Interviewer: The target is an acyl carrier protein from Bacillota, with this sequence: MNFEEKIISIIKNNTEGKNKDVTISTDIRKDLGIDSFDSLMVITALEDEFSIYIPDTDFEGINTVSDIIRLLLEKYPDLGEKSYD

The starting nanobody is: QVQLQESGGGLVQAGGSLRLSCAASGILIRFSILAWYRQTPGKQRERIAIIWLDGSTDYVDSVKGRFTISRDDAKNTMYLQMNSLIPEDTAVYYCNLLDLRGRLRKIFWGRGTQVTVSS

Folding the sequences together gives this model.
């Protein structure tokens, strides 16, 4: 799967969003109803999967899946060049 | 290496009580947010209780008033007191640790303990 699909998979697996449509335009707070604990779980799962660091301050302005993708590719552009399975 | 070991599960009659324990080794829980999850076959794992670093707690509605999460940082152990159990509480219960030390956070899971509530 590509990078975008991998991000969606991680969000689905670390929230209660498996029975919902999650797209790059999905707002993780408003559409998925995640709380502050869920946000920490998502951040940590992203850090573990990609072996990266995401400061809390960077994540504060993040609402959509596309915001997450943009943030990660700005800091770690190599992630977009890989395939994931 | 970090290990989380749940204990205290088993078979109990409806209306009964159980106390689950989660003993941590290889990591200090005092720097962690702790949670209990449960999972029934064919369903997604559900977070049912959180205890924060400051000792404050949150619960899902289905367990409020019946379950109590607590932590004993000196014993490096988290607990779930489960009262007024009903058959719908039957599940595998997992402890969860979100380590907040430093810049690299980590998620750890226990192996789970079965709770079966018979009618």
């Amino acid at each position: 799967m590509n990078f975008e699909e991998k991000i969606i998979s991680i969000i689905k697996n670390n929230t209660e969003g498996k029975n919902k449509d999650v797209t790059i335009s999905t707002d993780i707070r408003k559409d998925l109803g995640i709380d502050s604990f869920d946000s920490l779980m998502v951040i940590t799962a992203l850090e573990d999967e990609f072996s990266i660091y995401i400061p809390d301050t960077d994540f504060e302005g993040i609402n959509t899946v596309s915001d997450i993708i943009r943030l990660l590719l700005e800091k770690y552009p190599d992630l977009g060049e890989k395939s994931y399975d | 290496q970090v290990q989380l070991q749940e204990s205290g599960g088993g078979l109990v009659q409806a209306g009964g009580s159980l106390r689950l324990s989660c003993a941590a080794s290889g990591i200090l829980i005092r720097f962690s947010i702790l949670a209990w999850y449960r999972q029934t076959p064919g369903k997604q794992r559900e977070r049912i209780a959180i205890i924060w670093l400051d000792g404050s707690t949150d619960y899902v509605d289905s367990v409020k008033g019946r379950f109590t999460i607590s932590r004993d940082d000196a014993k490096n152990t988290m607990y779930l007191q489960m009262n007024s159990l009903i058959p719908e509480d039957t599940a595998v219960y997992y402890c969860n640790l979100l380590d907040l030390r430093g810049r690299l956070r980590k998620i750890f899971w226990g192996r789970g303990t079965q709770v079966t509530v018979s009618s």

Designer: All structures and effects here are computed, and none has experimental confirmation.

Interviewer: The first step is R105T, numbering sequentially along each chain. In the binder's CDR3, Arg105 rests on target Thr44, forms salt bridges with Glu47 and Asp56, and hydrogen-bonds to the Ile54 backbone. Does the substitution impair binding?

Designer: Yes, predicted binding is impaired, so the starting sequence remains the working design. The variant has no reliable placement on the target. Threonine is short and neutral, and probably cannot span the two acids as arginine does.

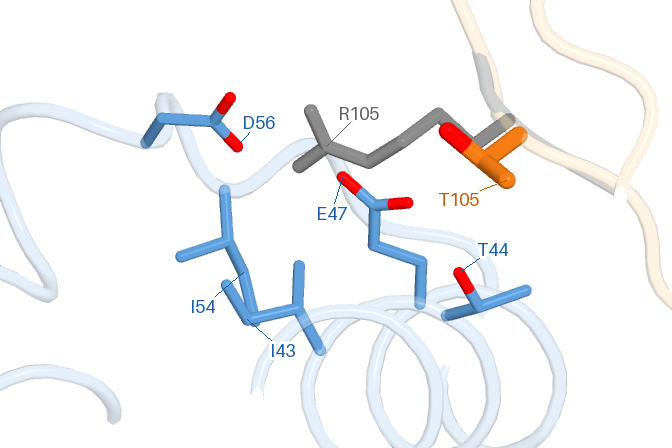
R105T near target Glu47 and Asp56, with the old side chain gray, the new one orange and target residues blue. Each close-up shows one of several predicted models, with close polar atoms joined by dashes; the discussion ignores those that don't recur across predictions.

Interviewer: Assume I33D/I50D/R105Y/K106E is introduced. Binder Ile33 in CDR1 and Ile50 in CDR2 touch target Phe37, Arg105 bridges its two acids, and Lys106 pairs with target Asp48. Is binding predicted to drop?

Designer: Yes, it is, and no convincing complex emerges. Two carboxylates would face an aromatic ring and a third would face Asp48, while Arg105's charge disappears. Any of these could contribute.

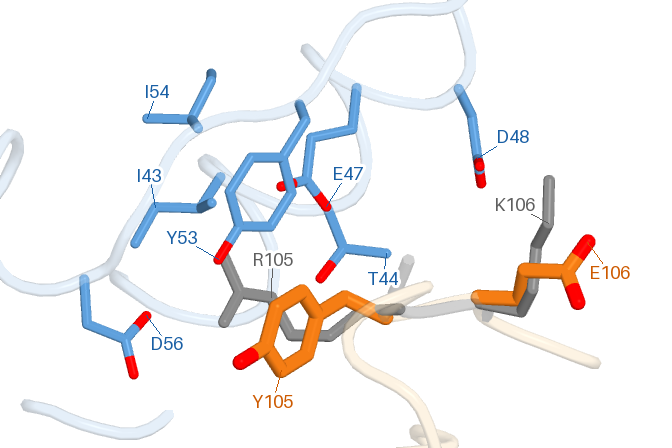
R105Y and K106E near target Glu47, Asp48 and Asp56, overlaid on the earlier pose.

Interviewer: Rank L98E/R103H/L104F/R105L against the working design. In CDR3, Leu98 meets target Leu40 and Thr44, Arg103 lies against Tyr53, Leu104 grazes Ile52, and Arg105 holds its salt bridges.

Designer: The working design is predicted to bind more strongly. The variant's position is uncertain. Removing two arginines and adding a glutamate plausibly suits this acidic target poorly, though the four effects cannot be separated.

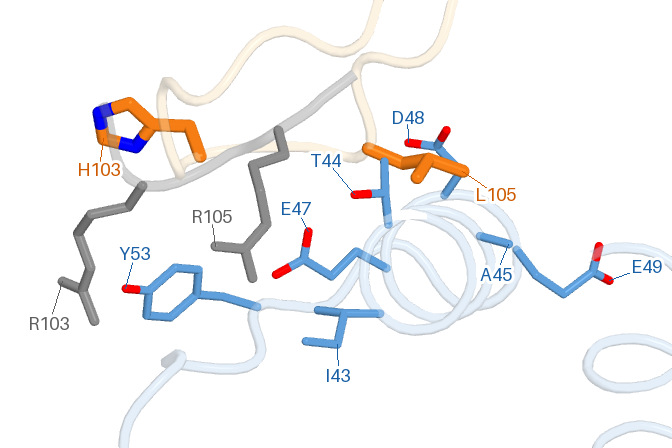
R103H and R105L near target Glu47 and Tyr53, overlaid on the earlier pose.

Interviewer: Binder Ile107, in CDR3, sits against Met41, Thr44 and Ala45 on a target helix. Does binding survive I107V intact?

Designer: Yes, predicted binding is about level, and the working design keeps isoleucine. Valine retains Met41 and Thr44 but misses Ala45. Binder Lys106 loses its salt bridge to Asp48, while framework Gln44 gains a hydrogen bond to the target's Lys12 backbone. A similar branched, nonpolar side chain seems sufficient.

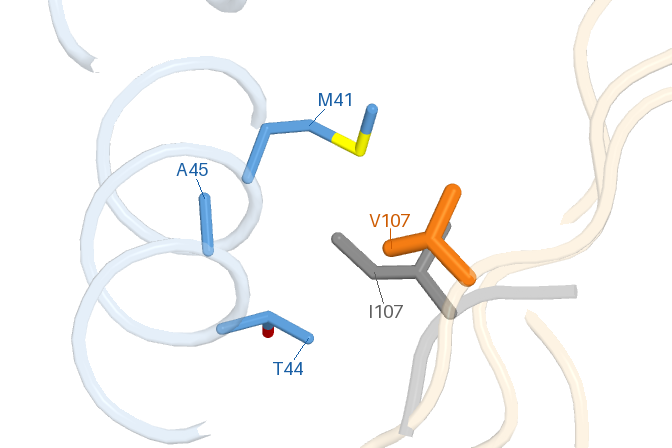
I107V beside target Met41, Thr44 and Ala45.

Interviewer: Does R105N, replacing the binder arginine that links target Glu47, Asp56 and Ile54, impair binding?

Designer: Yes, binding is predicted to weaken, and the complex is poorly defined. Asparagine can donate hydrogen bonds, but like threonine it lacks length and charge. Polarity alone appears insufficient here.

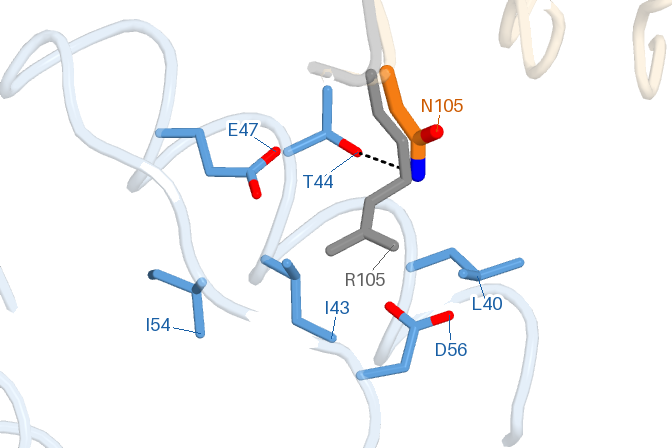
R105N near target Glu47, Ile54 and Asp56.

Interviewer: Suppose we introduce L53S/G55N/L100R/K106R. Binder Leu53 and Gly55 in CDR2 and Leu100 in CDR3 have no persistent target contacts, while Lys106 pairs with target Asp48. Is binding predicted to drop?

Designer: No, it's predicted to rise sharply, and this becomes the working design. Arg100 lies against target Leu40, hydrogen-bonds to Thr44 and forms salt bridges with Glu47 and Asp56. Arg106 keeps the Asp48 bridge and also packs against that residue. Ser53 and Asn55 stay clear of the target.

Elsewhere, binder Trp52 gains target Leu40, Leu98 gains Phe37, and Gln44 hydrogen-bonds to Asn19, while Leu98 and Arg105 leave Thr44. Arg100 is the likeliest contributor, its stem meeting nonpolar surface and its tip meeting acids, but this step doesn't isolate it.

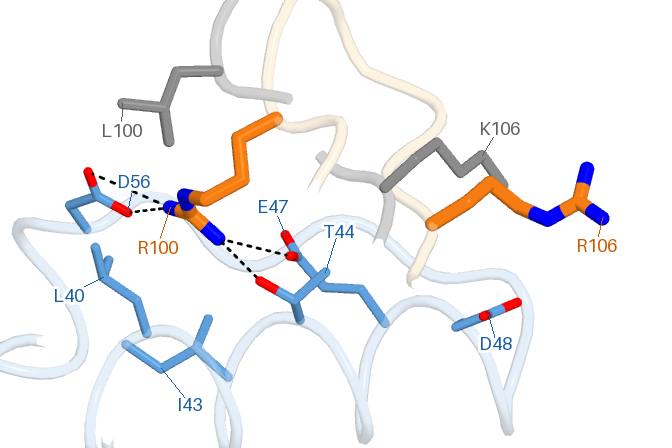
L100R and K106R among target Leu40, Thr44, Glu47, Asp48 and Asp56.

Interviewer: How does R100K/R103I/R105G/R106K rank against that design? Binder Arg100 and Arg105 share target Glu47 and Asp56, Arg103 and Arg105 touch Tyr53, and Arg106 holds Asp48.

Designer: The working design is far stronger in the prediction. Lys100 keeps only Asp56, Ile103 and Gly105 merely brush the target, and Lys106 still pairs with Asp48. Neither 100 nor 105 now bridges to Glu47, which may explain much of the loss.

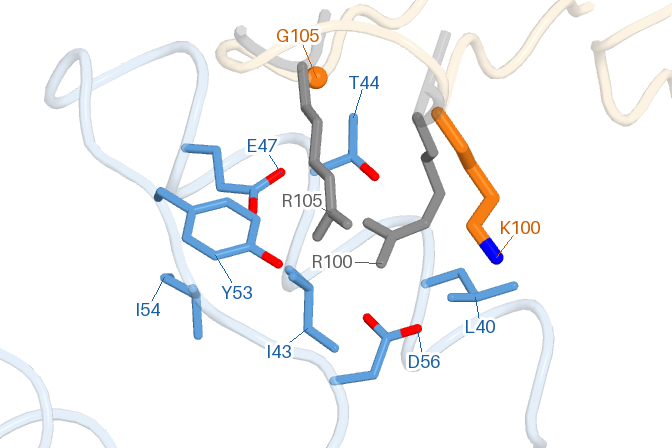
R100K and R105G near target Glu47, Tyr53 and Asp56.

Interviewer: Binder Arg106 packs against target Asp48 and pairs with its charge. Does binding survive R106Y?

Designer: Not intact: it is predicted to weaken. Tyrosine only skims target Thr44, and the Asp48 contact is gone. Lysine and arginine can both make that salt bridge, so positive charge probably matters more than bulk.

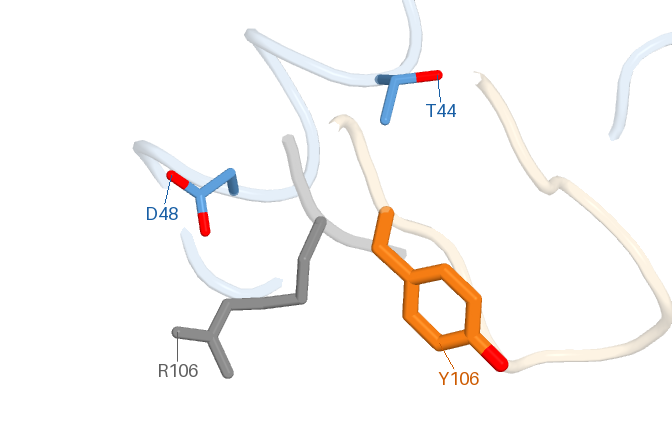
R106Y near target Thr44 and Asp48.

Interviewer: Gly102, in the binder's CDR3, only grazes target Tyr53. Does G102Y impair binding?

Designer: Yes, severely, according to the prediction. The new ring finds no lasting partner. Binder Arg106 stops packing against target Asp48, and hydrogen bonds from the Ile107 backbone to Asp48 and from Gln44 to Asn19 disappear. Glycine may allow a loop shape that tyrosine disfavors, although the contacts don't establish that.

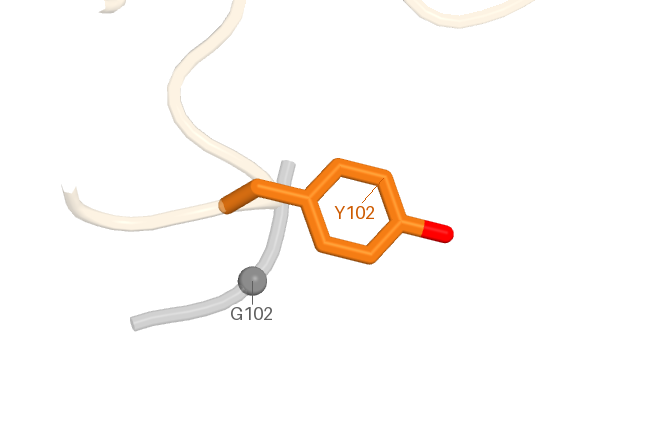
G102Y, with no target residue close enough to be drawn.

Interviewer: Take W52V/R103I/R105I/I107Y. Binder Trp52 covers target Phe37 and Leu40, Arg103 touches Tyr53, Arg105 bridges Glu47 and Asp56, and Ile107 meets Met41, Thr44 and Ala45. Is binding expected to drop?

Designer: Yes, a steep drop is predicted, with no dependable docking arrangement. Shrinking the tryptophan, removing two charges and enlarging position 107 probably disturb both the nonpolar and the charged contacts.

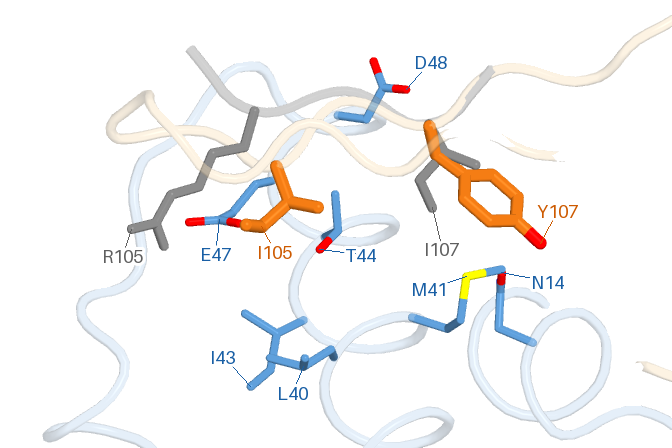
R105I and I107Y near target Met41, Thr44 and Glu47, overlaid on the earlier pose.

Interviewer: Binder Ile107 has those three side-chain partners and a backbone hydrogen bond to target Asp48. Which binds more strongly, I107H or the working design?

Designer: The working design, by a wide predicted margin. Histidine retains only Met41, and binder Leu98 loses target Phe37. Since valine is tolerated earlier, this site seems to prefer a compact aliphatic group to a flat, polar ring.

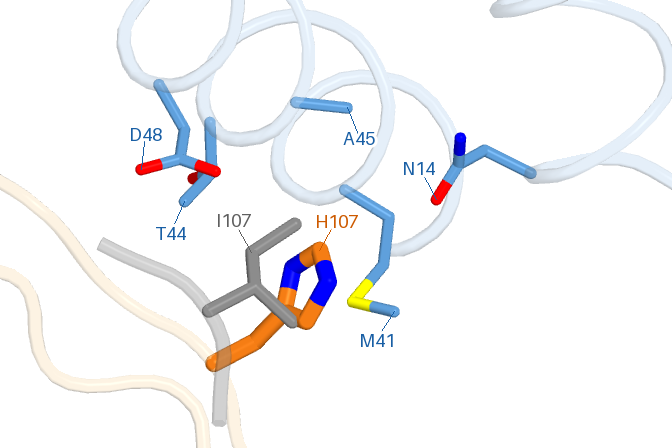
I107H near target Met41, Thr44, Ala45 and Asp48.

Interviewer: Phe31, in the binder's CDR1, has no consistent contact with the target. Does binding survive F31G intact?

Designer: Yes, and it is predicted to improve, making this the working design. Gly31 makes no steady contact either, while binder Gln44 loses its bond to target Asn19 and Arg105 its bridge to Asp56. The contacts don't explain the gain; CDR1 may simply settle differently.

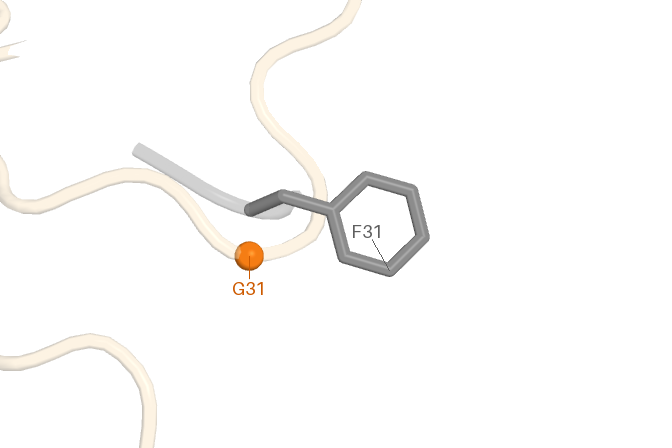
F31G, with no target residue near enough to be shown.

Interviewer: Binder Leu98 now touches target Phe37, Leu40 and Met41. Arg100 bridges Glu47 and Asp56, Arg106 pairs with Asp48, and Ile107 lies along the helix. Does L98Q/R100K/R106L/I107V impair binding?

Designer: Yes, predicted binding is heavily impaired, and the variant cannot be placed with confidence. Valine alone makes little difference earlier, so suspicion falls on a polar glutamine in a greasy patch and the two replaced arginines.

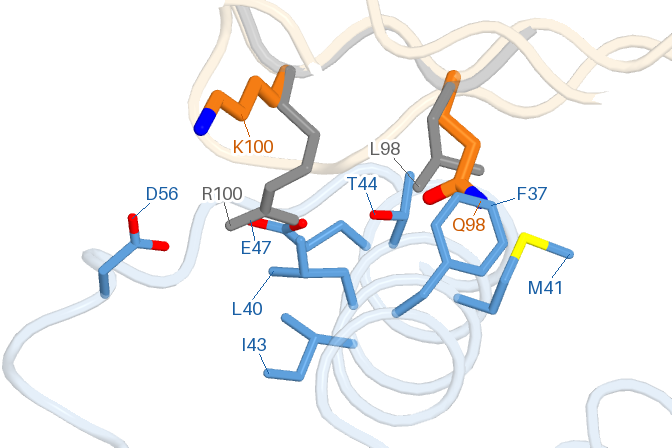
R100K and L98Q near target Phe37, Leu40, Glu47 and Asp56, overlaid on the earlier pose.

Interviewer: Assume I50F/L98I/G102S/R105M. Binder Ile50 and Leu98 both touch target Phe37, Gly102 skims Tyr53, and Arg105 rests on Tyr53 while pairing with Glu47. Is a drop predicted?

Designer: Yes, a large one, and no trustworthy complex forms. Methionine offers length without charge, consistent with the other replacements at 105. Altered packing around Phe37 or a stiffer loop could also be responsible.

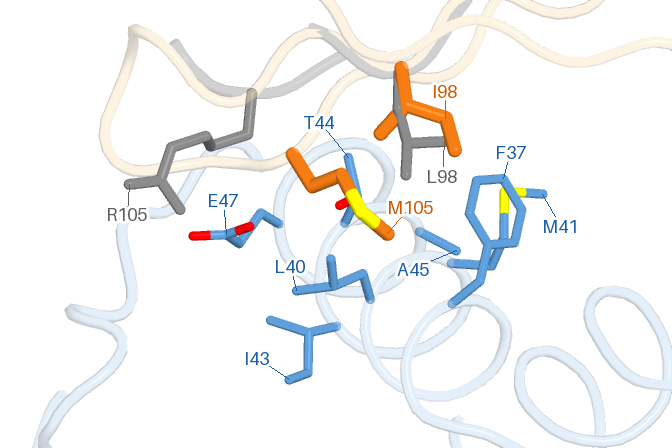
R105M and L98I near target Phe37, Met41 and Glu47, overlaid on the earlier pose.

Interviewer: R100L restores the original leucine in place of the binder arginine touching target Leu40, Thr44, Glu47 and Asp56. How does it rank?

Designer: The working design is predicted to be much stronger. Leucine keeps Leu40 but can form neither the hydrogen bond nor the salt bridges. Binder Trp52 also loses Leu40, and Leu98 loses Phe37, both contacts that arrive alongside Arg100. This isolates position 100 and supports a major role for it in that earlier gain.

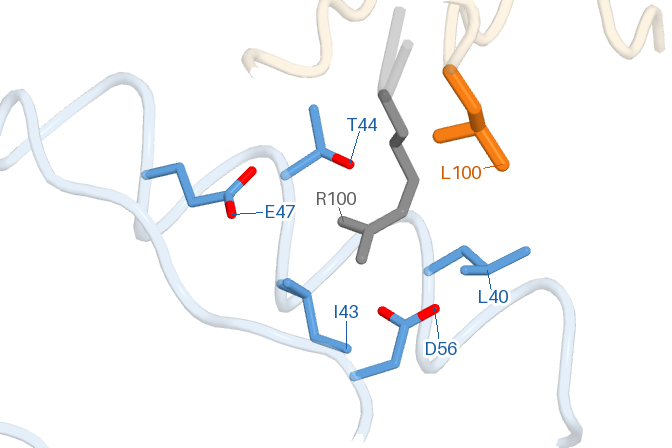
R100L near target Leu40, Thr44, Glu47 and Asp56.

Interviewer: Does binding survive I50W/L98F/G102R/R106Q? Binder Ile50 and Leu98 flank target Phe37, Gly102 brushes Tyr53, and Arg106 pairs with Asp48.

Designer: No, it weakens greatly in the prediction, and the binder shifts. Trp50 touches target Asp35 and Phe37 and hydrogen-bonds to Ser36, Phe98 keeps Leu40 and Met41, and Arg102 and Gln106 find no stable partners. Binder Ala35 and Trp52 lose Phe37, and Arg100 loses Asp56. The larger rings may push the binder out of register, so new contacts come at the expense of established ones.

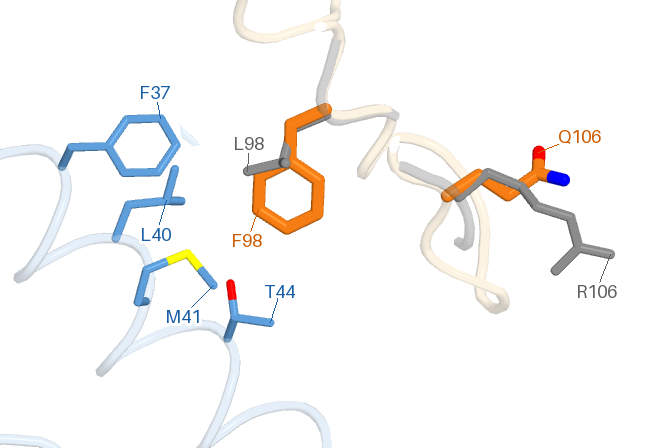
L98F and R106Q with target Phe37, Leu40, Met41 and Thr44, the old binder overlaid on the new pose.

Interviewer: Binder Ile33 and Ile50 contact target Phe37, Arg100 reaches Glu47 and Asp56, and Gly102 lies near Tyr53. Does I33R/I50V/R100F/G102D impair binding?

Designer: Yes, the predicted loss is large, and the binder's placement is unresolved. Phenylalanine cannot supply Arg100's salt bridges, a plausible cause given the leucine result, though the other three substitutions may add to it.

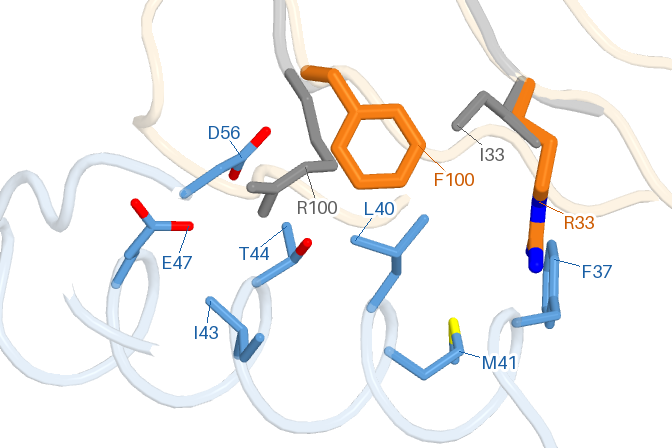
R100F and I33R near target Phe37, Glu47 and Asp56, overlaid on the earlier pose.

Interviewer: Suppose N96F/R100K/R103G/R106Y is introduced. Binder Asn96, in CDR3, lightly touches target Phe37 and Met41. Arg100 bridges Glu47 and Asp56, Arg103 rests on Tyr53, and Arg106 pairs with Asp48. Is binding predicted to drop?

Designer: Yes, substantially. Phe96 settles against Phe37 and Met41, but binder Leu98 loses both. Lys100 again holds only Asp56, Gly103 scarcely reaches Tyr53, and Tyr106 has no steady partner. The new ring appears to displace existing packing while the charged network thins.

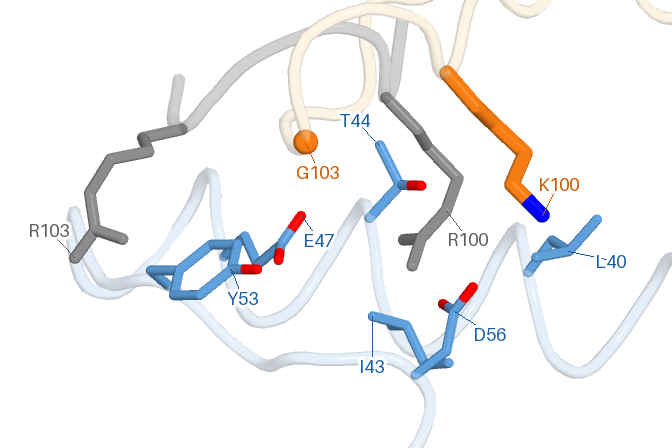
R100K and R103G near target Glu47, Tyr53 and Asp56.

Interviewer: Which design is best overall?

Designer: The one carrying F31G/L53S/G55N/L100R/K106R. It has a confidently modelled interface and is predicted to bind far better than the start.

Its sequence is: QVQLQESGGGLVQAGGSLRLSCAASGILIRGSILAWYRQTPGKQRERIAIIWSDNSTDYVDSVKGRFTISRDDAKNTMYLQMNSLIPEDTAVYYCNLLDRRGRLRRIFWGRGTQVTVSS

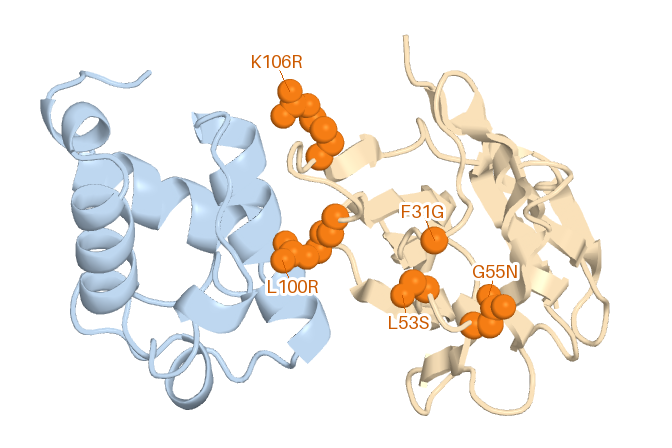
The final complex, with the target pale blue, the binder pale orange and side chains that differ from the start as orange spheres.

Interviewer: What does this target want from a binder?

Designer: The predictions favor nonpolar packing bordered by positive charge. Target Phe37, Leu40 and Met41 are covered by binder Ile33, Ala35, Ile50, Trp52, Leu98 and Trp109, with framework Arg47 pairing with the adjacent Asp35 and Asp38. Position 107 suits isoleucine or valine against Met41 and Thr44.

On the acidic side, they favor arginine at binder position 100 for target Glu47 and Asp56, arginine at 105 for Glu47, and a positive side chain at 106 for Asp48. Binder Arg103 rests on target Tyr53, though it is never changed alone. Glycine is preferred at 102 and 31, for less certain reasons.

The predictions argue against neutral residues at 100, 105 or 106 and rings at 102 or 107. From combined substitutions only, they also caution against lysine at 100, added acids, and charged or bulkier groups crowding target Phe37.